# Worked problems in binder design: a minibinder for an ACT domain-containing protein

The target is an ACT domain-containing protein from Candidatus Lokiarchaeota archaeon.

Target sequence: MMIKQISVFLENTPGILSRFTSVLMKNNINIRAITVAETADFGILRMIVDRIEDCVQILRENNYLVSVTNVLAVDIPDKPGALHDIAEILGEHEINIEYIYSSIAKNEAVIIFRVGEIEKALKILKDKDIKLLGSNEF

Starting binder sequence: RNLLRIVEKLKKDSNNKDKLEIVKEALEIIVDFLEKKLTSEKVKRAVEIKEEFAERVKNKSSSEWDDEDLELMYELINLLYEIVKENEDKF

Computed backbone of the complex, before any changes:
């Protein structure tokens, strides 16, 4: 199953993250996973949240530039080689991994994958009995 | 908000191969924003370029983008500049 990631354009100014997360806090949005990719001038904040459609609306009402992207959430055992196994499966099928990041979840290792051919990746990982999670399962 | 300044930053960063992936992601965000704010043939064209570019590079890292891939990205950046410039009063 695919899940939806919110991507947010943020300029790199003091306090920007505090102001952004304050909007989420005031609206009871829970962050399941988050990462930031940045240059010196701006960043792209990527996140998985519990109430995605509400969150997108809230962020747009607060004048944030946002988009929604499909990603995969993989439940990975916390042991050596677990991530490598997933990367190897995708690589053998020539699926590009654009980036990965981890969830905030306490007792599970959940890795978010953005990939070039998400429907193909989904099928391959399911065929290999890899556990894929929905956005409210972690 | 000054979208023109943001697009100018993206044009500059597109000349740095290490930043191409983040520039692509930022461009996608801007196209999605413009699509919701405006209805015009230029915005429709920007969506088409975004989709064509995504399809062409879906299995490539940015180090593998060829000259045609890069031309699409530059065309998109220039088109977004035009759209934002022409519609400054709406932002």
């Amino acid at each position: 199953m695919m899940i939806k990631q919110i991507s947010v354009f943020l300029e790199n100014t003091p306090g920007i993250l505090s102001r952004f997360t304050s909007v989420l806090m005031k609206n009871n949005i829970n962050i399941r996973a988050i990462t930031v990719a940045e240059t010196a001038d701006f960043g792209i904040l990527r996140m998985i949240v519990d109430r995605i459609e509400d969150c997108v609306q809230i962020l747009r009402e607060n004048n944030y530039l946002v988009s929604v992207t499909n990603v995969l959430a993989v439940d990975i055992p916390d042991k050596p080689g677990a991530l490598h196994d997933i990367a190897e499966i995708l690589g053998e099928h020539e699926i590009n991994i654009e980036y990965i990041y981890s969830s905030i979840a306490k007792n599970e290792a959940v890795i978010i994958f953005r990939v070039g051919e998400i429907e193909k990746a989904l099928k391959i990982l399911k065929d290999k009995d890899i556990k894929l999670l929905g956005s409210n399962e972690f | 908000r000054n979208l023109l300044r943001i697009v100018e930053k993206l044009k500059k960063d597109s000349n740095n191969k290490d930043k191409l992936e983040i520039v692509k992601e930022a461009l996608e965000i801007i196209v999605d924003f413009l699509e919701k704010k405006l209805t015009s043939e230029k915005v429709k064209r920007a969506v088409e370029i975004k989709e064509e570019f995504a399809e062409r590079v879906k299995n490539k890292s940015s180090s593998e983008w060829d000259d045609e891939d890069l031309e699409l990205m530059y065309e998109l950046i220039n088109l977004l500049y035009e759209i934002v410039k022409e519609n400054e009063d709406k932002f």

Every structure and every outcome below is computed by a model; none has been measured in an experiment.

## D32N and N59Q

Problem: The reference, meaning the best design so far, is the starting binder. Two edits are made to it: D32N in helix 2 and N59Q in a loop. Is binding lost with this pair?

Solution: Yes, predicted binding declines plainly, and the reference stays as it was. The binder's D32 packs against the target's S67; N32 keeps that contact and adds an H-bond to the target's R60. Q59 retains both the H-bond and the packing that N59 makes with the target's E117. These contacts don't explain the decline, and the pair can't show which edit is responsible.

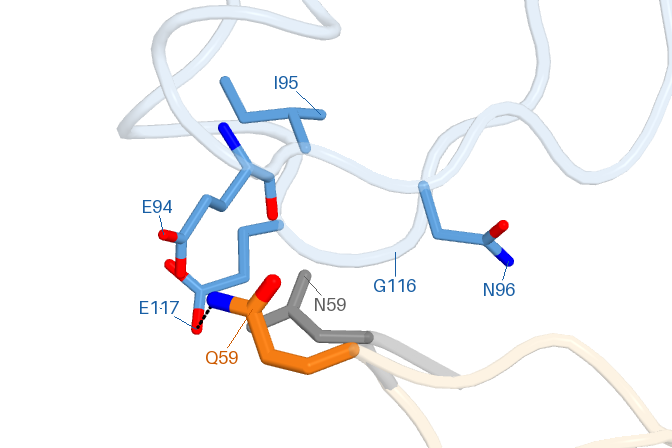
Close-up of N59Q near the target's E94, I95, N96, G116 and E117, with the old side chain gray, the new one orange and the target's residues blue. In every panel, a dashed line is a polar contact in that particular model; the text follows the consensus of the predictions, so the two can differ.

## D32L

Problem: D32 is now edited alone, to leucine, in the starting binder. Would you be able to tell me whether D32L damages the interface between this binder and the target?

Solution: Yes, binding likely suffers, by a plain margin in the prediction, so D32 stays. L32 still packs on the target's S67, and elsewhere the binder's D13 gains an H-bond to the target's T39. A likely reason is that leucine sets a greasy side chain against a polar serine, where aspartate was polar too.

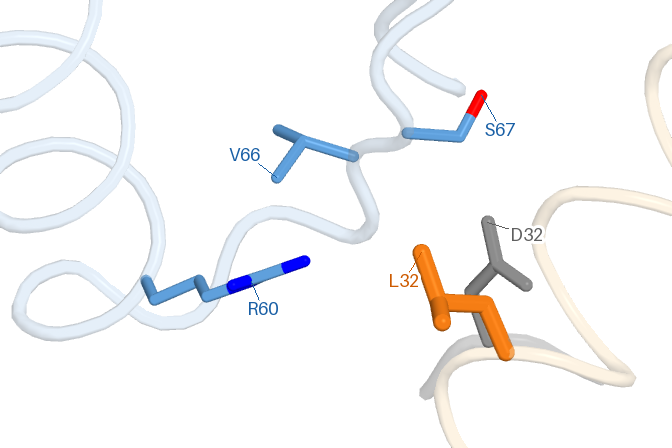
Close-up of D32L near the target's R60, V66 and S67.

## I6M and L10F

Problem: Two greasy residues in helix 1 of the starting binder are exchanged for other greasy ones, I6M and L10F. Does this pair reduce the binder's affinity for the target?

Solution: Yes, predicted affinity seems to decrease, and by a large amount; neither edit is kept. I6 packs on the target's F9, and M6 reaches both F9 and L65. L10 packs on the target's F42, and F10 touches F9 as well. The binder's K12 even gains a salt bridge with the target's D41. More contacts accompany a much poorer prediction, so the contact list doesn't account for it.

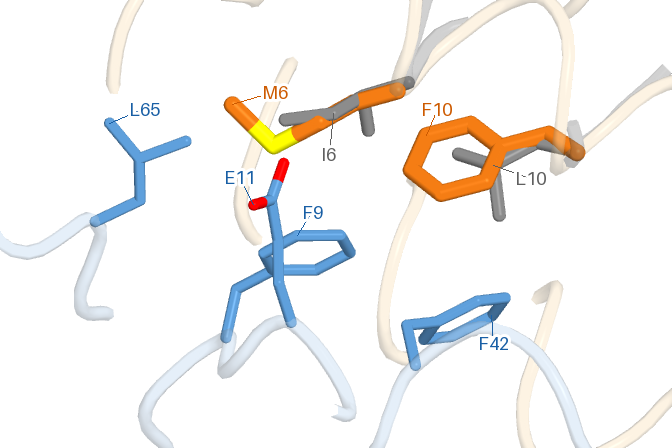
Close-up of I6M and L10F near the target's F9, E11, F42 and L65.

## I29T

Problem: I29 lies in helix 2 of the starting binder. The variant replaces it with the smaller, more polar threonine. Is binding lost with I29T?

Solution: Yes, binding is predicted to decline sharply, and I29 is retained. I29 packs on the target's S7, V8, F9, I44, L65 and V66. T29 keeps only L65 and V66 from that set, adding an H-bond to S67. Nearby, the binder's I22 loses its packing on I44, while E25 gains packing on S7 and E21 comes close to the target's E98, a like charge. The probable reason is lost greasy contact, which one H-bond doesn't make up for.

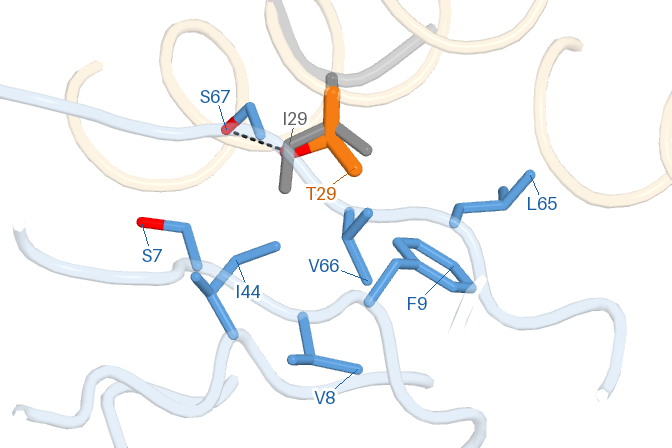
Close-up of I29T near the target's S7, V8, F9, I44, L65, V66 and S67.

## R1L and I6R

Problem: The starting binder receives R1L in the loop before helix 1 and I6R within that helix. Would you be able to tell me whether this pair damages the interface?

Solution: Yes, binding likely suffers badly in the prediction, and both edits are dropped. Residue 1 has no steady target contact before or after. I6 gives up its packing on the target's F9, and R6 forms a salt bridge with E11 instead. The binder's R5 loses its own salt bridge with E11, and I22 loses packing on E38 and I44. One inference is that R6 merely replaces R5's charge pairing while giving up greasy contact, though the edits aren't separated.

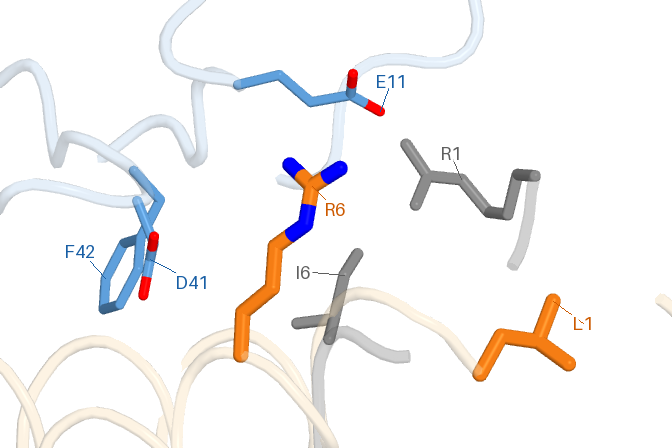
Close-up of I6R and R1L near the target's E11, D41 and F42, with the old binder laid onto the new pose.

## R5K, I22A and I29F

Problem: Three edits enter the starting binder together: R5K in helix 1, and I22A and I29F in helix 2. Does the trio reduce the binder's affinity for the target?

Solution: Yes, affinity seems to decrease greatly in the prediction, and the starting binder remains the reference. There, R5 pairs with the target's E11, I22 packs on A37, E38, T39, F42 and I44, and I29 covers its broad greasy patch. The model finds no placement of the variant that it trusts, so the new contacts can't be read. I22A probably removes useful greasy bulk, but its share of the loss is unknown.

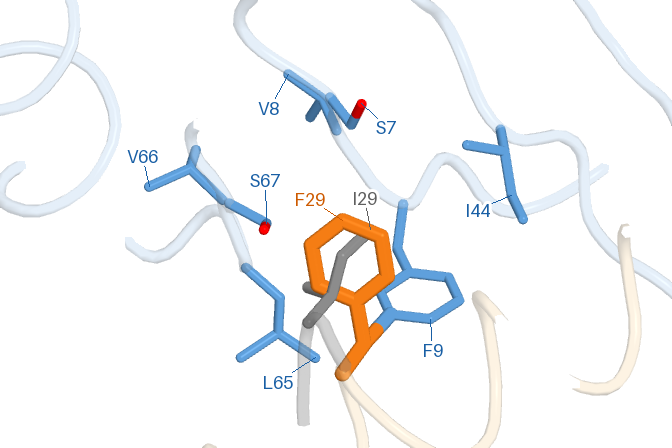
Close-up of I29F near the target's S7, V8, F9, I44, L65, V66 and S67.

## R5L, K19E and K60I

Problem: The next variant of the starting binder carries R5L in helix 1, K19E in helix 2 and K60I in a loop. Is binding lost with these edits?

Solution: No, it's preserved, at about the same predicted level; with no gain, none of the three is carried forward. L5 loses the salt bridge with the target's E11, E19 packs on T39 as K19 did, and I60 only grazes N96, where K60's backbone made an H-bond. I22 also loses I44. Against this, the binder's K12 pairs with the target's D41, and D13 packs on and H-bonds to T39. These gains may offset the losses.

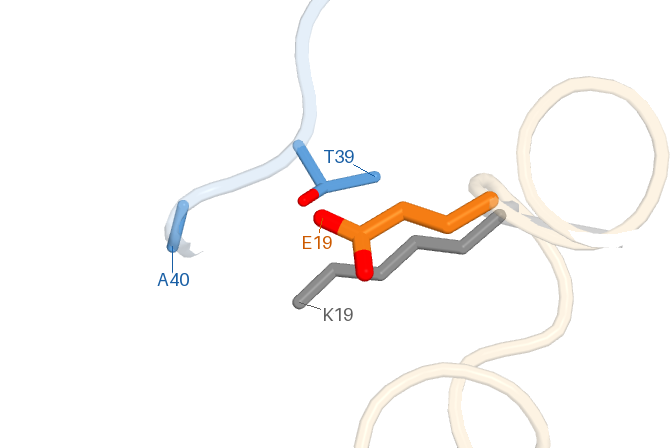
Close-up of K19E near the target's T39 and A40.

## E25K

Problem: E25, in helix 2 of the starting binder, is changed to lysine, which reverses its charge. Would you be able to tell me whether E25K damages the interface?

Solution: Yes, binding likely suffers heavily according to the prediction, so E25 stays. E25 forms a salt bridge with the target's R46, an H-bond to S7 and packing on I44. With K25 the model can't settle on a credible pose. The likely reason is charge: lysine would meet R46 as positive against positive.

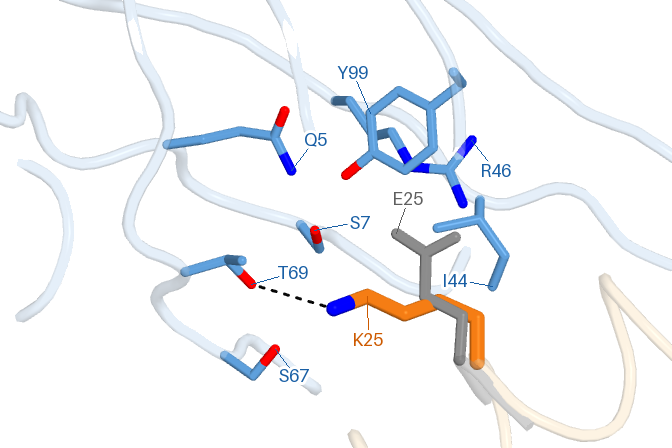
Close-up of E25K near the target's Q5, S7, I44, R46, S67, T69 and Y99.

## R1H, K9Y and I29E

Problem: The starting binder takes R1H in its opening loop, K9Y in helix 1 and I29E in helix 2. Does this combination reduce the binder's affinity for the target?

Solution: Yes, predicted affinity seems to decrease by a large amount, and the reference is unchanged. H1 grazes the target's N63. Y9 exchanges K9's salt bridge with E11 for an H-bond, and packs on E11, D41 and F42. E29 keeps F9 but loses most of the greasy patch, gaining contact with S67. K12 pairs with D41, while D32 loses S67 and K36 loses R60. A charged side chain probably fits that greasy patch poorly, though I29E isn't tested alone.

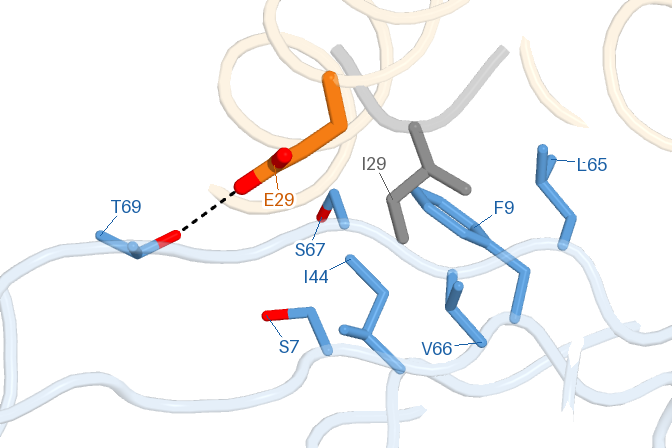
Close-up of I29E near the target's S7, F9, I44, L65, V66, S67 and T69.

## D32E

Problem: D32 in the starting binder becomes glutamate, one carbon longer with the same charge. Is binding lost with D32E?

Solution: No, it's preserved in the prediction, at about the reference level, and D32 is kept. E32 still packs on the target's S67 and adds a salt bridge with R60, while the binder's I29 gains packing on S67. The extra pairing brings no clear predicted benefit, and the contacts don't say why.

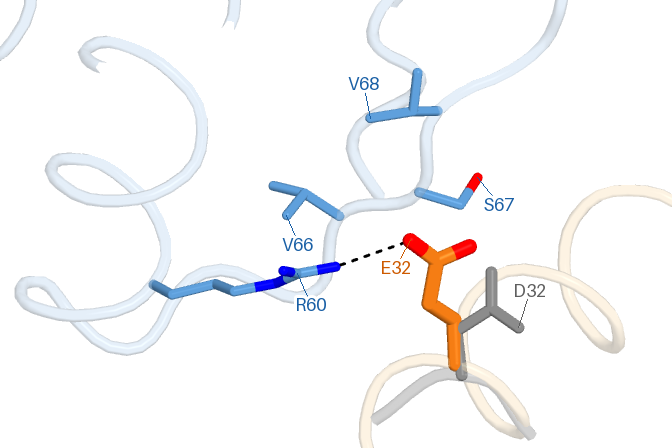
Close-up of D32E near the target's R60, V66, S67 and V68.

## I6T, L10T and F33M

Problem: Three greasy residues of the starting binder change at once: I6T and L10T in helix 1, F33M in helix 2. Would you be able to tell me whether they damage the interface?

Solution: No, binding likely holds at about the same predicted level, though the edits are not adopted. T6 packs on the target's F9 and L65, T10 barely reaches F9 and F42, and M33 stays on L65 as F33 did. I22 loses I44. In return, K12 packs on and pairs with D41, and D13 H-bonds to T39. Those polar gains may balance the thinner greasy contact.

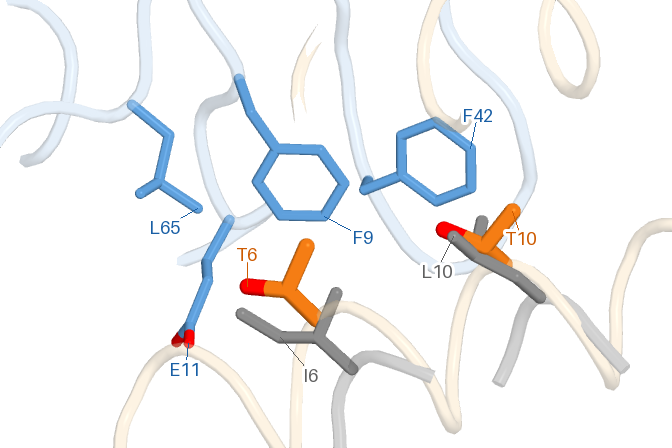
Close-up of I6T and L10T near the target's F9, E11, F42 and L65.

## D32T

Problem: D32 is edited once more in the starting binder, this time to small, uncharged threonine. Does D32T reduce the binder's affinity for the target?

Solution: No, affinity seems steady in the prediction, and the reference keeps D32. T32 packs on the target's S67 just as D32 does. Threonine is small and still partly polar, which probably suits a serine neighbor; a negative charge doesn't appear essential here.

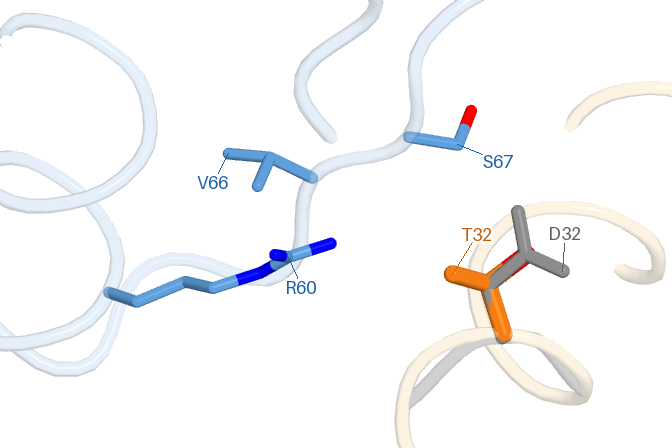
Close-up of D32T near the target's R60, V66 and S67.

## K19Y

Problem: K19, in helix 2 of the starting binder, is replaced by the aromatic tyrosine. Is binding lost with K19Y?

Solution: No, it's gained: the prediction is plainly better, and K19Y joins the reference. Y19 keeps the packing on the target's T39 and adds an H-bond to the backbone of A40. K12 also pairs with D41, and D13 packs on and H-bonds to T39, while I22 loses I44. Tyrosine probably helps by offering both a broad ring and a polar hydroxyl.

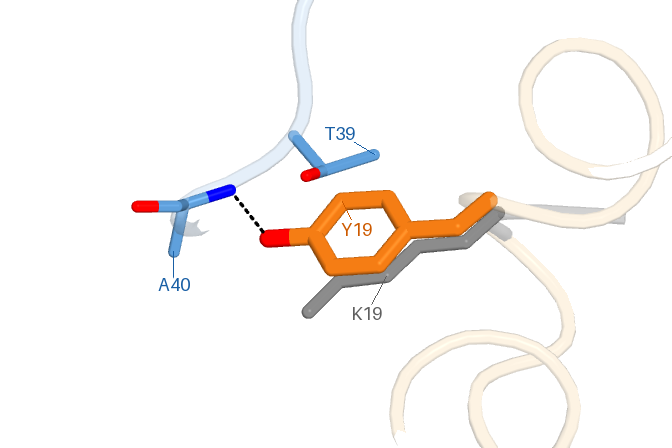
Close-up of K19Y near the target's T39 and A40.

## E25H and K60N

Problem: The reference now carries Y19. To it are added E25H in helix 2 and K60N in a loop. Would you be able to tell me whether this pair damages the interface?

Solution: Yes, binding likely suffers, plainly so in the prediction, and neither edit is kept. H25 H-bonds to the target's S7 and R46 and packs on both and I44, but the salt bridge with R46 is gone from this position; the binder's E21 takes one up. N60 only skims N96. Y19 loses its H-bond to A40, I29 its packing on F9 and N59 its H-bond to E117. Losing E25's negative charge may contribute, but the pair isn't separated.

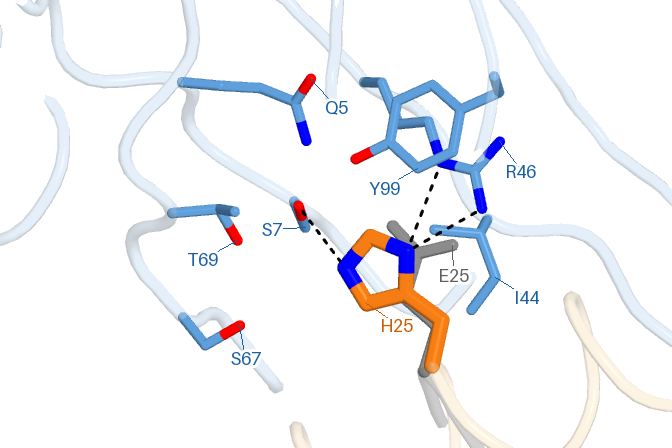
Close-up of E25H near the target's Q5, S7, I44, R46, S67, T69 and Y99.

## R5H, E25Q and A26Y

Problem: The Y19 reference receives R5H in helix 1, with E25Q and A26Y in helix 2. Does the trio reduce the binder's affinity for the target?

Solution: Yes, predicted affinity seems to decrease greatly, and the reference stands. In it, R5 pairs with the target's E11, E25 with R46, and small A26 packs on F9 and F42. No trustworthy pose emerges for the variant. Tyrosine may be too bulky at position 26, but the other two edits also remove charge pairings, so the cause stays open.

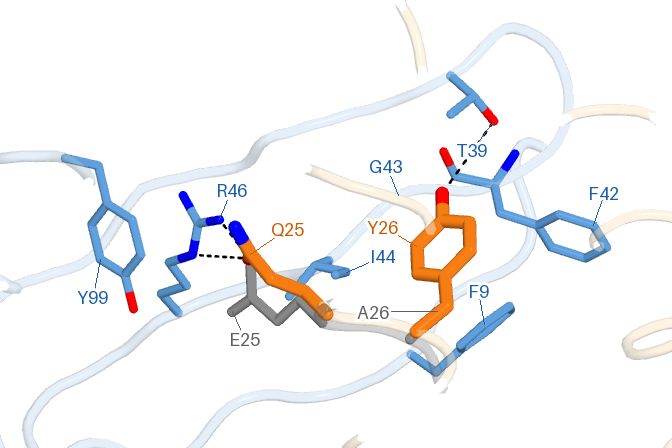
Close-up of A26Y and E25Q near the target's F9, T39, F42, G43, I44, R46 and Y99.

## S61E

Problem: S61 sits in a loop of the Y19 reference. The edit makes it glutamate. Is binding lost with S61E?

Solution: No, it's preserved, with a prediction about equal to the reference, which keeps S61. Both S61 and E61 make only marginal contact with the target's N96. So slight a contact probably leaves the new charge little to act on.

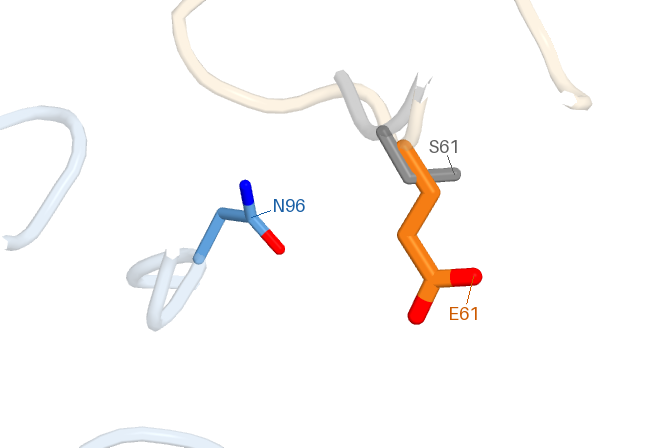
Close-up of S61E near the target's N96.

## R1H and K9E

Problem: Two edits go into the Y19 reference: R1H in the opening loop and K9E in helix 1. Would you be able to tell me whether they damage the interface?

Solution: No, the pair likely benefits binding, with a plainly better prediction, and both edits join K19Y in the reference. H1 H-bonds to the backbone of the target's N63 and packs on N63 and L65, where R1 barely made contact. E9 loses K9's salt bridge with E11 but still packs on D41. E25 gains a salt bridge with R114, and D13 loses its packing on D41. The new contacts of H1 may explain the gain, though the edits came together.

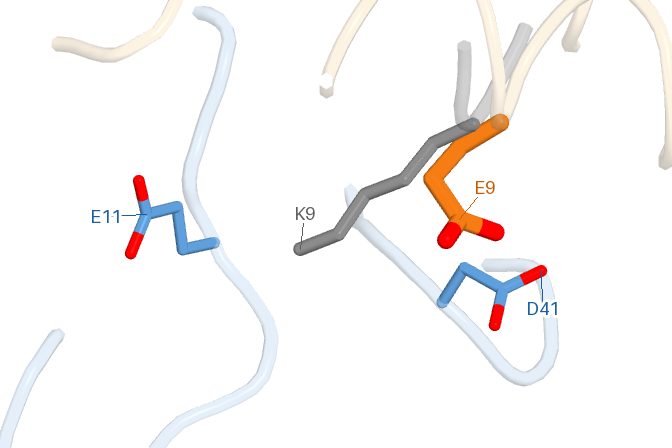
Close-up of K9E near the target's E11 and D41.

## L4A, E9L and K36Y

Problem: The reference now holds H1, E9 and Y19. The variant adds L4A and E9L in helix 1 and K36Y in helix 2. Does it reduce the binder's affinity for the target?

Solution: No, affinity seems to increase plainly in the prediction, and all three edits are carried forward. Residue 4 has no steady target contact either way. L9 packs on the target's D41 as E9 did, and Y36 packs on R60 as K36 did; E25 loses its salt bridge with R114. Both contacting edits remove a charge that matches its target neighbor, which may ease repulsion, but their shares can't be divided.

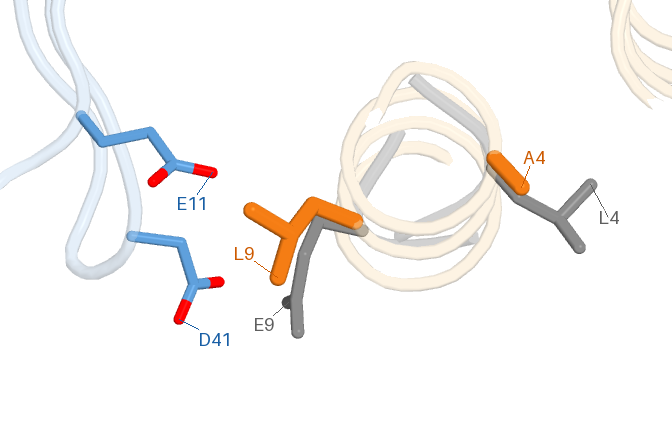
Close-up of E9L and L4A near the target's E11 and D41.

## The final design

The best design overall is this last variant, carrying R1H, L4A, K9L, K19Y and K36Y. Its interface is predicted with confidence, and it is predicted to be far better than the starting binder.

Final binder sequence: HNLARIVELLKKDSNNKDYLEIVKEALEIIVDFLEYKLTSEKVKRAVEIKEEFAERVKNKSSSEWDDEDLELMYELINLLYEIVKENEDKF

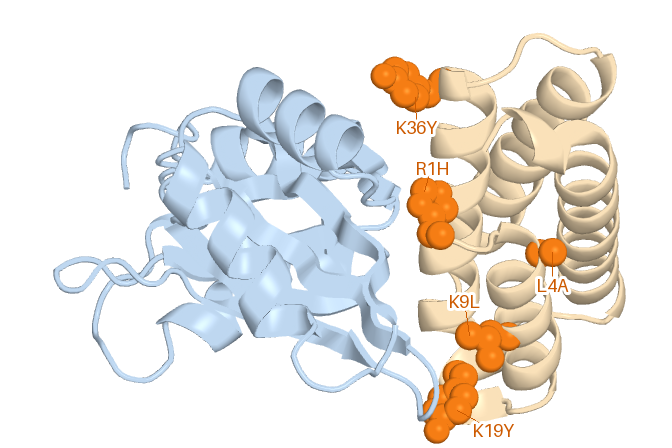
The whole final complex, target pale blue and binder pale orange, with the side chains that differ from the start as orange spheres.

## What this target wants from a binder

The predictions favor a greasy, branched side chain at binder position 29, over the target's S7, V8, F9, I44, L65 and V66. Threonine alone costs a great deal there, and the variants with phenylalanine or glutamate also fare much worse, though in company. I22 covers a neighboring patch, but its importance is only suggested.

Position 25 favors a negative charge facing the target's R46. Lysine is clearly to be avoided; histidine and glutamine appear only in poorer combinations. Position 19 favors tyrosine, beside T39 and A40. Position 32, against S67, accepts aspartate, glutamate or threonine, but not leucine.

At positions 1, 9 and 36, histidine, leucine and tyrosine belong to the improved designs, with their separate contributions unresolved. Near D41 and R60, avoiding a matching charge is a reasonable guess, not a rule: E9 also came in with an improvement.

Positions 6 and 10 resist a simple lesson, since paired threonines are tolerated alongside F33M while the methionine and phenylalanine pair is not. The salt bridge from R5 to E11 looks dispensable in one combination, and S61 has little influence. Above all, the predictions favor judging a contact by its chemistry and setting, because a longer contact list often comes with no gain.